Client: What surface of the target does this nanobody cover?

Consultant: A mostly helical face of a HECT domain-containing protein from Clupeocephala, where aromatic side chains lie among charged ones. The structures and binding effects discussed here are plausible, but all are computed rather than measured.

Client: These are the sequences, numbered sequentially along each chain, without an antibody scheme.

Target: MLVASRNDIRGLFDVKWSPQGSNKREQEEDTIFLWEWWLMSIENNELDVTFEELLVFVAGADSVPPLGFSHNCEIQFYDQDPGSNRIPYSSTCALILYLPRSITEEAMFKDLMQMAIKGSVGFGKV

Starting nanobody: DVQLVESGGGLVQPGGSLRLSCAASESIFRNSTAAWYRQGPGEQRELVAVINAQGSTIYADSVKGRFTISRDNAKNMVYLLMSNLRPEDTAVYYCNRYYDDPWGQGTQVTVSS

Predicted complex (target, then binder):
């Protein structure tokens, strides 16, 4: 099945949140807001990334199987070290996308995701 | 259990305005990204507006410039001000935290030509 919309992608993911009220949760909310902006930008053809490429990165498949994946994909988070721009990564066996906490700038989120999805290094391995 | 109650819908003429309200049974919107969604007849539910804890907003292109999402964290409320309504805005409107499961019954907005 081809994924054509941000609504289709949004429905494939659950988020592993830190506890409500924690500093980590606040940092994750910052990232997830940019995730929605990024999905909308892809749907509007404003970025050089496709939903198909995202699925290959996270799940190792360019489309959703007829009976769906074995479980929903999951967004998990990692802490970004000061002065570091560690790029997002995935575990295609576990269907997990790892995103950095504390990203507040659209341009940085875009660049990190593009490096992750378009690069071969670190692809699909956790 | 979290309960969500949407209100403020109704019948309105094209070009009219409505203000939708969203109440939650728990303080779930505090420091969270909140959203409004809508579902038209025979359509999938679509996200129309998002607001983060700091008040930054994102809108679907179809409603940009006409709809305004806002929040009152002290009251645990999220709002959608809809202006210059069109017949294609006719839908059931839902609120929630972004990436959260419990859904309310929604509130019907009907824009009659």
């Amino acid at each position: 099945m081809l994924v054509a919309s941000r609504n289709d992608i949004r429905g494939l993911f659950d988020v592993k949140w830190s506890p409500q009220g924690s500093n980590k949760r606040e940092q994750e909310e910052d990232t997830i807001f940019l995730w929605e902006w990024w999905l909308m930008s892809i749907e509007n053809n404003e970025l050089d990334v496709t939903f198909e490429e995202l699925l290959v990165f996270v799940a190792g498949a360019d489309s959703v199987p007829p009976l769906g994946f074995s479980h929903n994909c999951e967004i998990q988070f990692y802490d970004q070290d000061p002065g570091s721009n560690r790029i997002p990564y995935s575990s295609t066996c576990a269907l997990i996308l790892y995103l950095p906490r504390s990203i507040t700038e659209e341009a940085m989120f875009k660049d990190l995701m593009q490096m992750a999805i378009k690069g071969s290094v670190g692809f699909g391995k956790v | 259990d979290v309960q969500l109650v949407e209100s403020g819908g109704g019948l309105v003429q094209p070009g009219g305005s409505l203000r939708l309200s969203c109440a939650a049974s728990e303080s779930i919107f505090r420091n969270s990204t909140a959203a409004w969604y809508r579902q038209g007849p025979g359509e999938q539910r679509e996200l129309v507006a998002v607001i983060n804890a700091q008040g930054s907003t994102i809108y679907a292109d179809s409603v940009k410039g006409r709809f305004t999402i806002s929040r009152d964290n002290a009251k645990n409320m999220v709002y959608l001000l809809m202006s210059n309504l069109r017949p294609e805005d006719t839908a059931v409107y839902y609120c929630n935290r972004y990436y959260d499961d419990p859904w309310g019954q929604g509130t019907q907005v009907t824009v009659s030509s």

What does Asn52Ser do, in the nanobody's CDR2?

Consultant: Predicted binding is stronger, so this variant becomes the parent sequence. Both side chains rest against target Phe33. Elsewhere, binder Tyr99 picks up target Trp17 and the backbone of binder Leu47 hydrogen-bonds to target Asn7, so any benefit may be indirect.

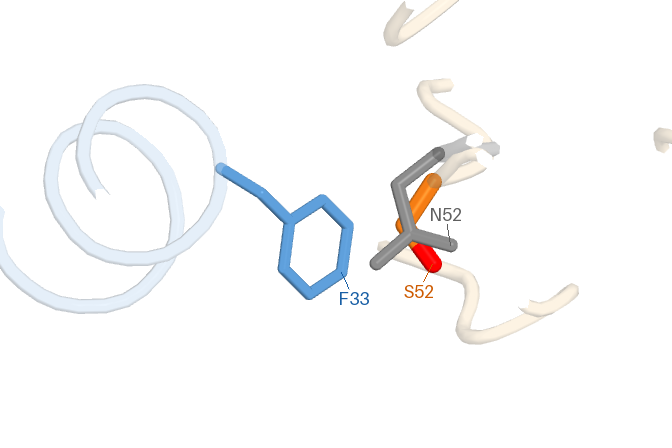
Asn52Ser beside target Phe33, with the old side chain gray, the new one orange and target residues blue. The close-ups each come from a single predicted structure, whose polar contacts are dashed; the text goes by what most predictions agree on, which may be fewer bonds.

Client: And Ser52Asp at the same spot?

Consultant: It is far less likely to bind, by the model, and has no reliable placement. A negative charge probably sits poorly against the nonpolar ring of target Phe33. Serine stays.

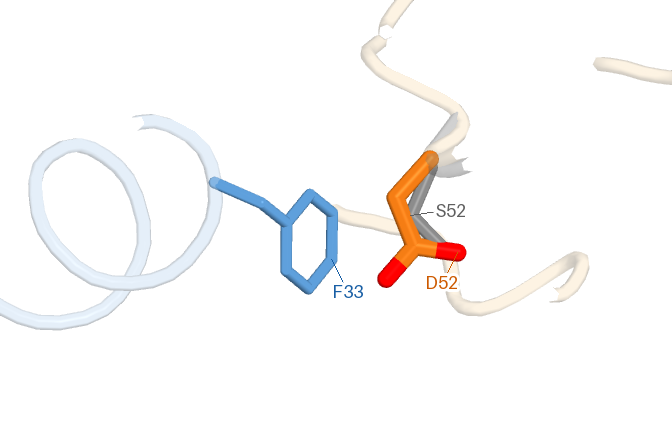
Ser52Asp laid onto the earlier design's pose, with target Phe33.

Client: What about Tyr98Leu in CDR3?

Consultant: Predicted binding is about the same, so tyrosine stays. Leucine still touches target Ile32 and Glu36, but loses target Arg10, Trp35 and the hydrogen bond to Glu36. Those extras seem dispensable, though new framework contacts may compensate.

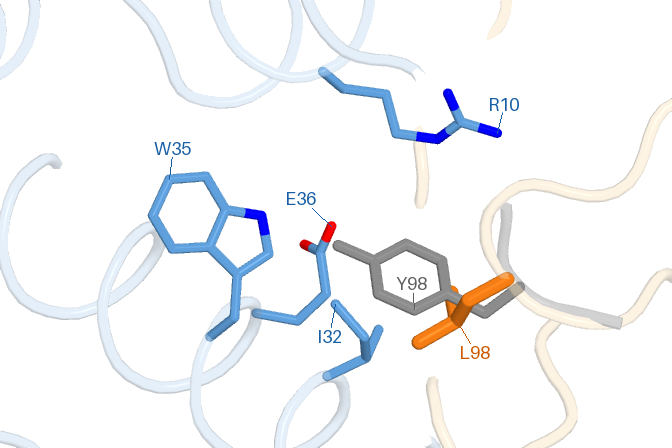
Tyr98Leu with target Arg10, Ile32, Trp35 and Glu36.

Client: How does Ile58Tyr fare in CDR2?

Consultant: It underperforms badly in silico and is dropped. Isoleucine nestles among target Phe33, Glu36, Trp37 and Met40, whereas the variant finds no convincing pose. A long, rigid ring may not suit that space.

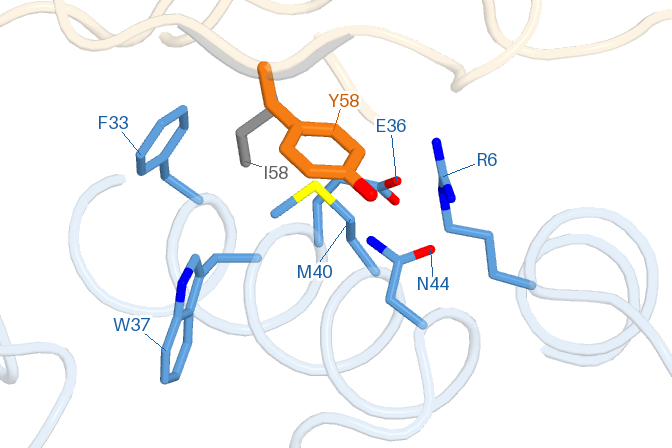
Ile58Tyr laid onto the earlier design's pose, with target residues including Phe33, Trp37 and Met40.

Client: Gln54Arg, also in CDR2?

Consultant: This variant is more likely to bind, by the model, and becomes the parent sequence. Glutamine only grazes target Asp30, while the longer, positive arginine forms a salt bridge with it, the likely source of the gain.

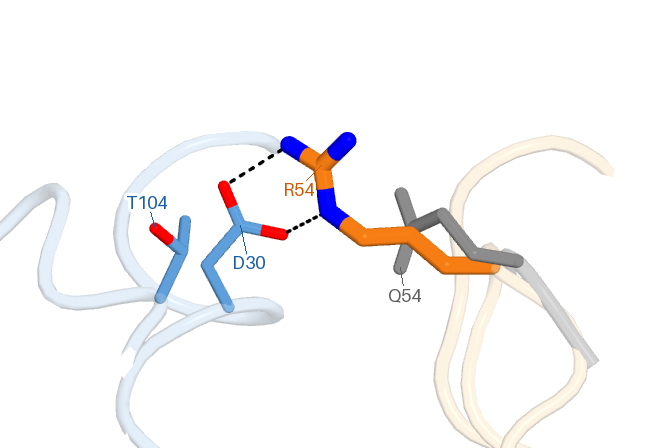
Gln54Arg with target Asp30 and Thr104.

Client: What happens with Tyr59Asp/Tyr99Glu?

Consultant: Predicted binding is far weaker, with no dependable pose, so neither change is kept. Binder Tyr59 merely brushes target Arg6, but Tyr99 lies against target Arg10, Phe13, Val15, Trp17, Ile32 and Trp35. Putting a charge in that largely hydrophobic pocket is the likelier cause, though the pair cannot be separated.

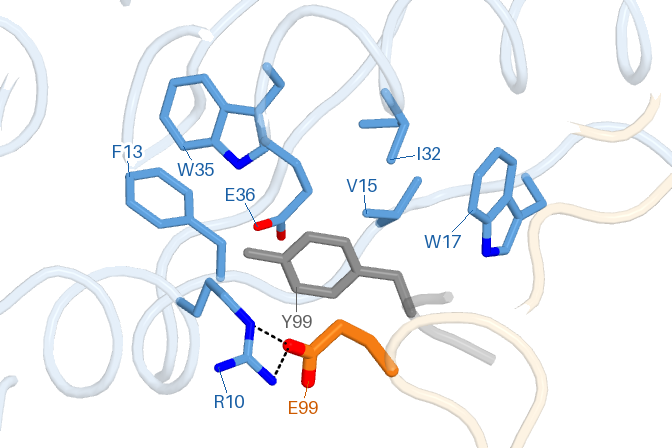
Tyr99Glu with target residues including Phe13, Val15, Trp17 and Trp35.

Client: And Arg54Asn?

Consultant: It underperforms the parent sequence in silico. Short, neutral asparagine makes no lasting contact with the target, and losing the salt bridge to target Asp30 plausibly explains the drop. Arginine stays.

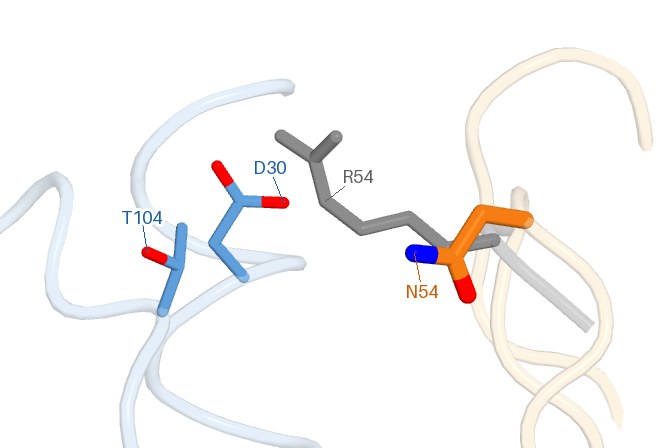
Arg54Asn with target Asp30 and Thr104.

Client: Suppose the changes are Arg54Tyr/Asp100Glu?

Consultant: The variant is about as likely to bind, by the model, and is not adopted. Tyrosine only skims target Asp30. In CDR3, glutamate preserves aspartate's salt bridge to target Arg25 and adds packing and a hydrogen bond with target Trp17. A gain there may offset a loss at 54.

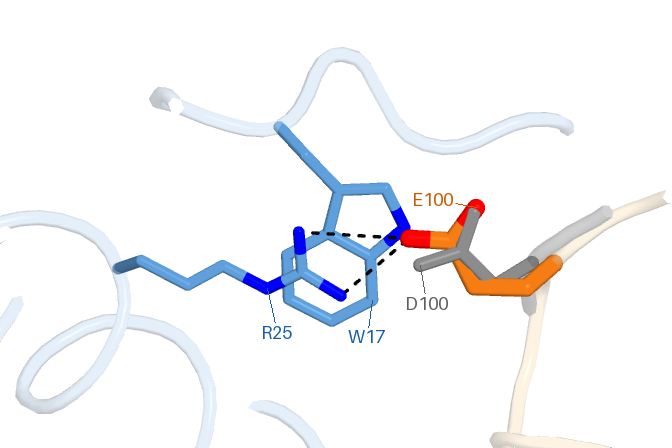
Asp100Glu with target Trp17 and Arg25.

Client: What of Arg30Tyr/Tyr98Val?

Consultant: They perform on a par in silico, so the parent sequence stands. Binder position 30, in CDR1, hardly meets target Gln20 with either side chain. Valine at 98 touches only target Ile32, again suggesting that a smaller hydrophobic residue can serve there.

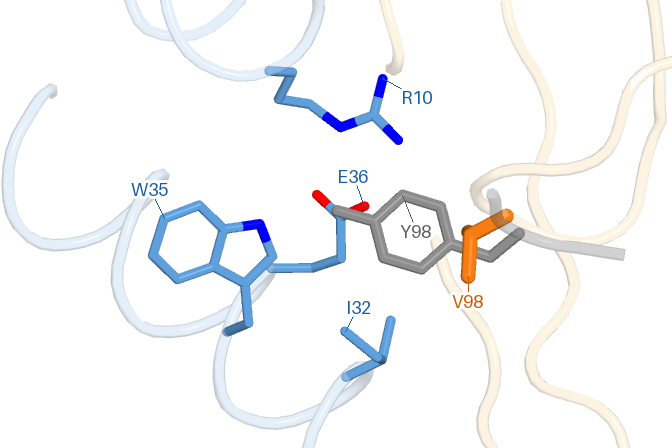
Tyr98Val with target Arg10, Ile32, Trp35 and Glu36.

Client: Does Ser56Asp in CDR2 matter?

Consultant: Predicted binding hardly moves, and serine is retained. Both residues lean on target Phe33. Position 56 may be more open to water than 52, which would let it carry a charge, but the contacts do not show why they differ.

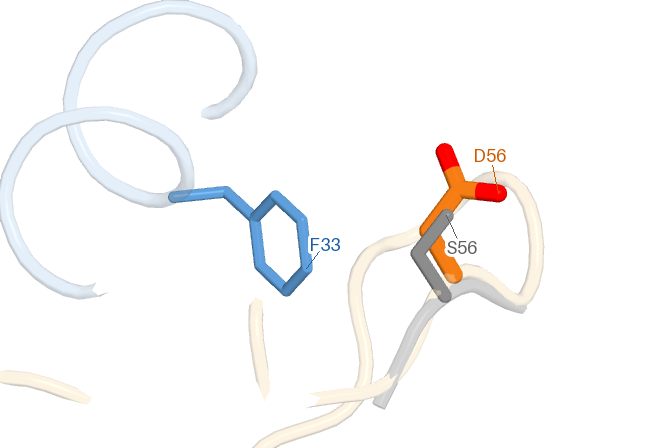
Ser56Asp with target Phe33.

Client: How about Arg54Ser?

Consultant: Predicted binding is weaker, so arginine remains. Like asparagine, serine gives up the bridge to target Asp30 and offers no stable contact in return.

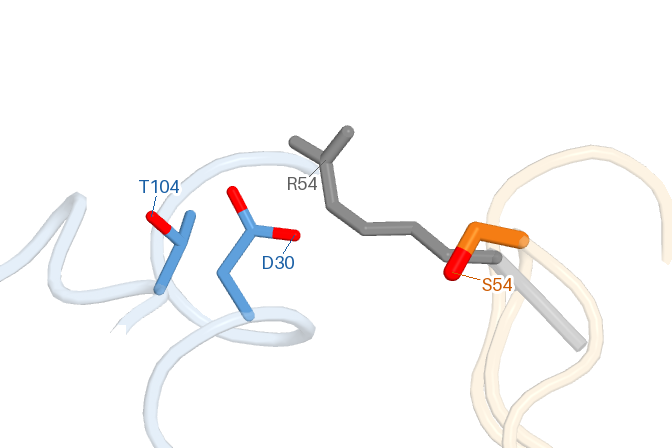
Arg54Ser with target Asp30 and Thr104.

Client: And Arg54Gly/Asp100Asn?

Consultant: The pair ties with the parent sequence in silico and is not carried forward. Glycine loses target Asp30, while asparagine trades the salt bridge with target Arg25 for a hydrogen bond and lies against target Trp17. That contact, or glycine's flexibility, might compensate. The bridge at 54 thus looks helpful but not essential.

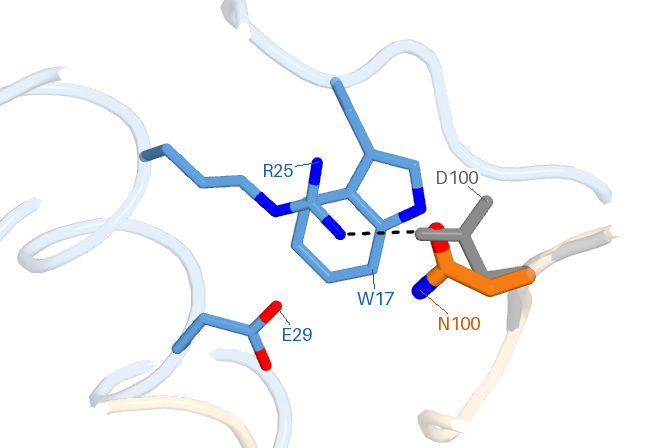
Asp100Asn with target Trp17, Arg25 and Glu29.

Client: What does Ser32Val/Thr33Asn do in CDR1?

Consultant: It outperforms the parent sequence in silico and takes its place. Valine exchanges serine's hydrogen bond to target Gln20 for packing against Gln20 and target Glu29. Asparagine keeps threonine's hydrogen bonds to Glu29 and adds packing on that residue and target Phe33. The backbones of binder Ile28 and Arg30 now bond to Gln20 too. The loop seems to sit more snugly, though neither change can be credited alone.

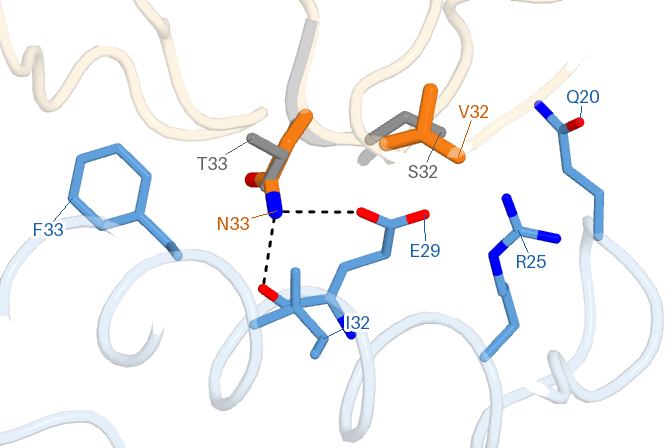
Ser32Val/Thr33Asn with target residues including Gln20, Glu29 and Phe33.

Client: Then Phe29Leu/Tyr99Leu?

Consultant: That variant is less likely to bind, by the model, and is set aside. Binder position 29 stays at the fringe of target Gln20. Leucine at 99 still packs against target Arg10 and Val15, but no longer against Phe13, Trp17, Ile32 or Trp35, and the hydrogen bonds to Trp35 and the Arg10 backbone go. An underfilled pocket is the probable cost.

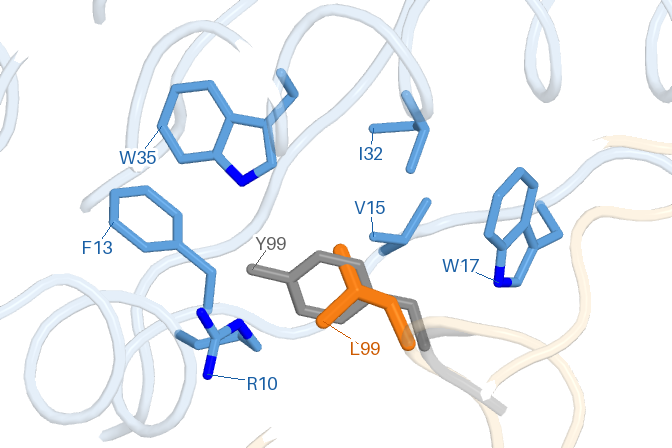
Tyr99Leu with target residues including Arg10, Phe13, Val15 and Trp35.

Client: What about Phe29Trp/Tyr98Trp?

Consultant: Predicted binding is much weaker, and both are discarded. Tryptophan at 29 has no persistent target contact. At 98 it touches target Ile32 and Glu36 but loses tyrosine's hydrogen bonds to target Arg10 and Glu36, while binder Tyr99 loses target Phe13. Since smaller residues at 98 are tolerated without those bonds, bulk at either position is the likelier problem.

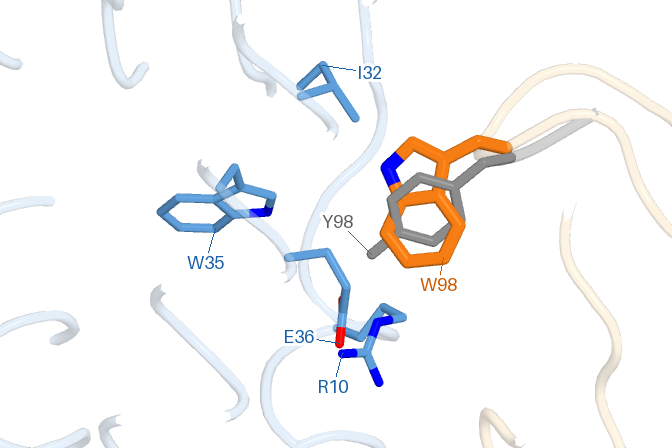
Tyr98Trp with target Arg10, Ile32, Trp35 and Glu36.

Client: And Val32Ile/Tyr98Arg?

Consultant: It underperforms by a wide margin in silico, leaving the parent sequence in place. Isoleucine keeps target Glu29 but loses Gln20. Arginine leaves tyrosine's site at target Arg10, Ile32 and Glu36 for target Trp17, close to the positive target Arg25. Repulsion and lost packing could both contribute, and the isoleucine may share the blame.

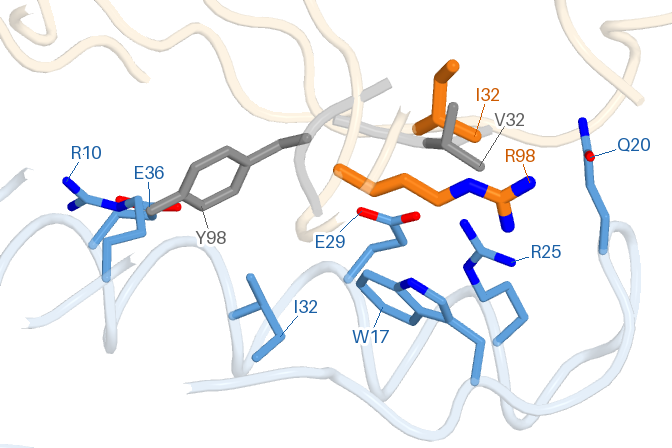
Val32Ile/Tyr98Arg with target residues including Gln20, Arg25, Glu29 and Ile32.

Client: How does Ile58Phe compare?

Consultant: It is less likely to bind, by the model, so isoleucine stays. Phenylalanine meets the same target residues, Phe33, Glu36, Trp37 and Met40, yet binder Asn31 loses its packing on target Glu26 and binder Tyr99 its bond to the target Arg10 backbone. The ring may nudge the whole nanobody out of place.

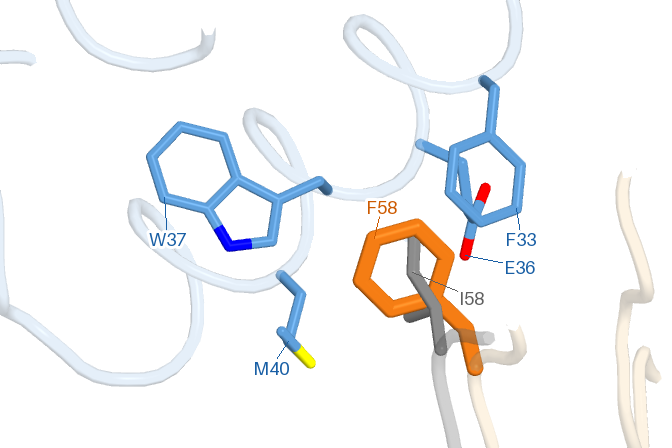
Ile58Phe with target Phe33, Glu36, Trp37 and Met40.

Client: And Ser52Asn, restoring the original residue?

Consultant: Predicted binding is essentially unchanged, and serine is kept. Either residue rests on target Phe33, so serine's earlier advantage may be modest or depend on its surroundings.

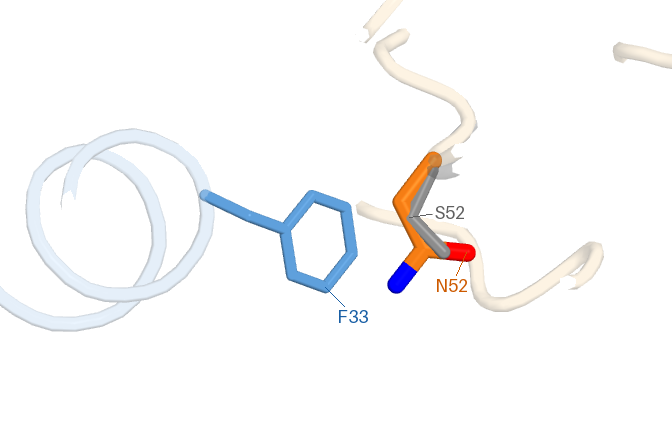
Ser52Asn with target Phe33.

Client: Which design comes out best overall?

Consultant: The one carrying Ser32Val/Thr33Asn/Asn52Ser/Gln54Arg. Its predicted binding is far stronger than the starting nanobody's, and its interface is modelled with confidence.

Its sequence is: DVQLVESGGGLVQPGGSLRLSCAASESIFRNVNAAWYRQGPGEQRELVAVISARGSTIYADSVKGRFTISRDNAKNMVYLLMSNLRPEDTAVYYCNRYYDDPWGQGTQVTVSS

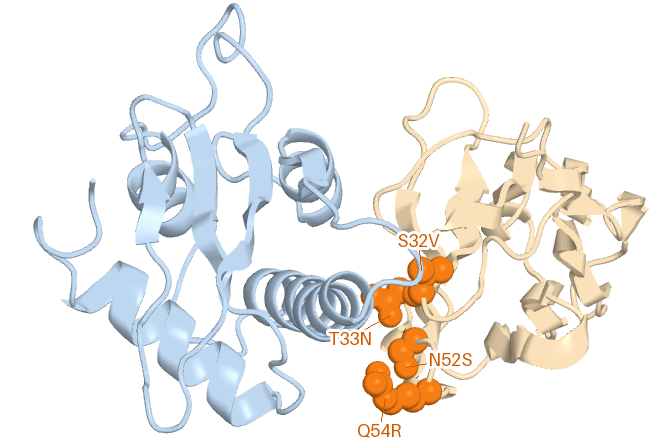
The final complex, with the target pale blue, the binder pale orange and side chains that differ from the start as orange spheres.

Client: So what does this target want from a binder?

Consultant: The predictions favor two hydrophobic anchors: tyrosine at binder position 99, filling the pocket around target Phe13, Val15, Trp17 and Trp35, and isoleucine at 58, against target Phe33, Trp37 and Met40. Around them, they favor a small neutral residue at 52, arginine at 54 for target Asp30, and valine with asparagine at 32 and 33 for target Gln20 and Glu29. Position 98 accepts tyrosine or a smaller hydrophobic residue, and 100 appears to accept an acid or amide near target Arg25.

They argue against aspartate at 52, aromatic rings at 58, and serine or asparagine alone at 54. With less certainty, since these come in paired changes, they also disfavor glutamate or leucine at 99 and tryptophan or arginine at 98.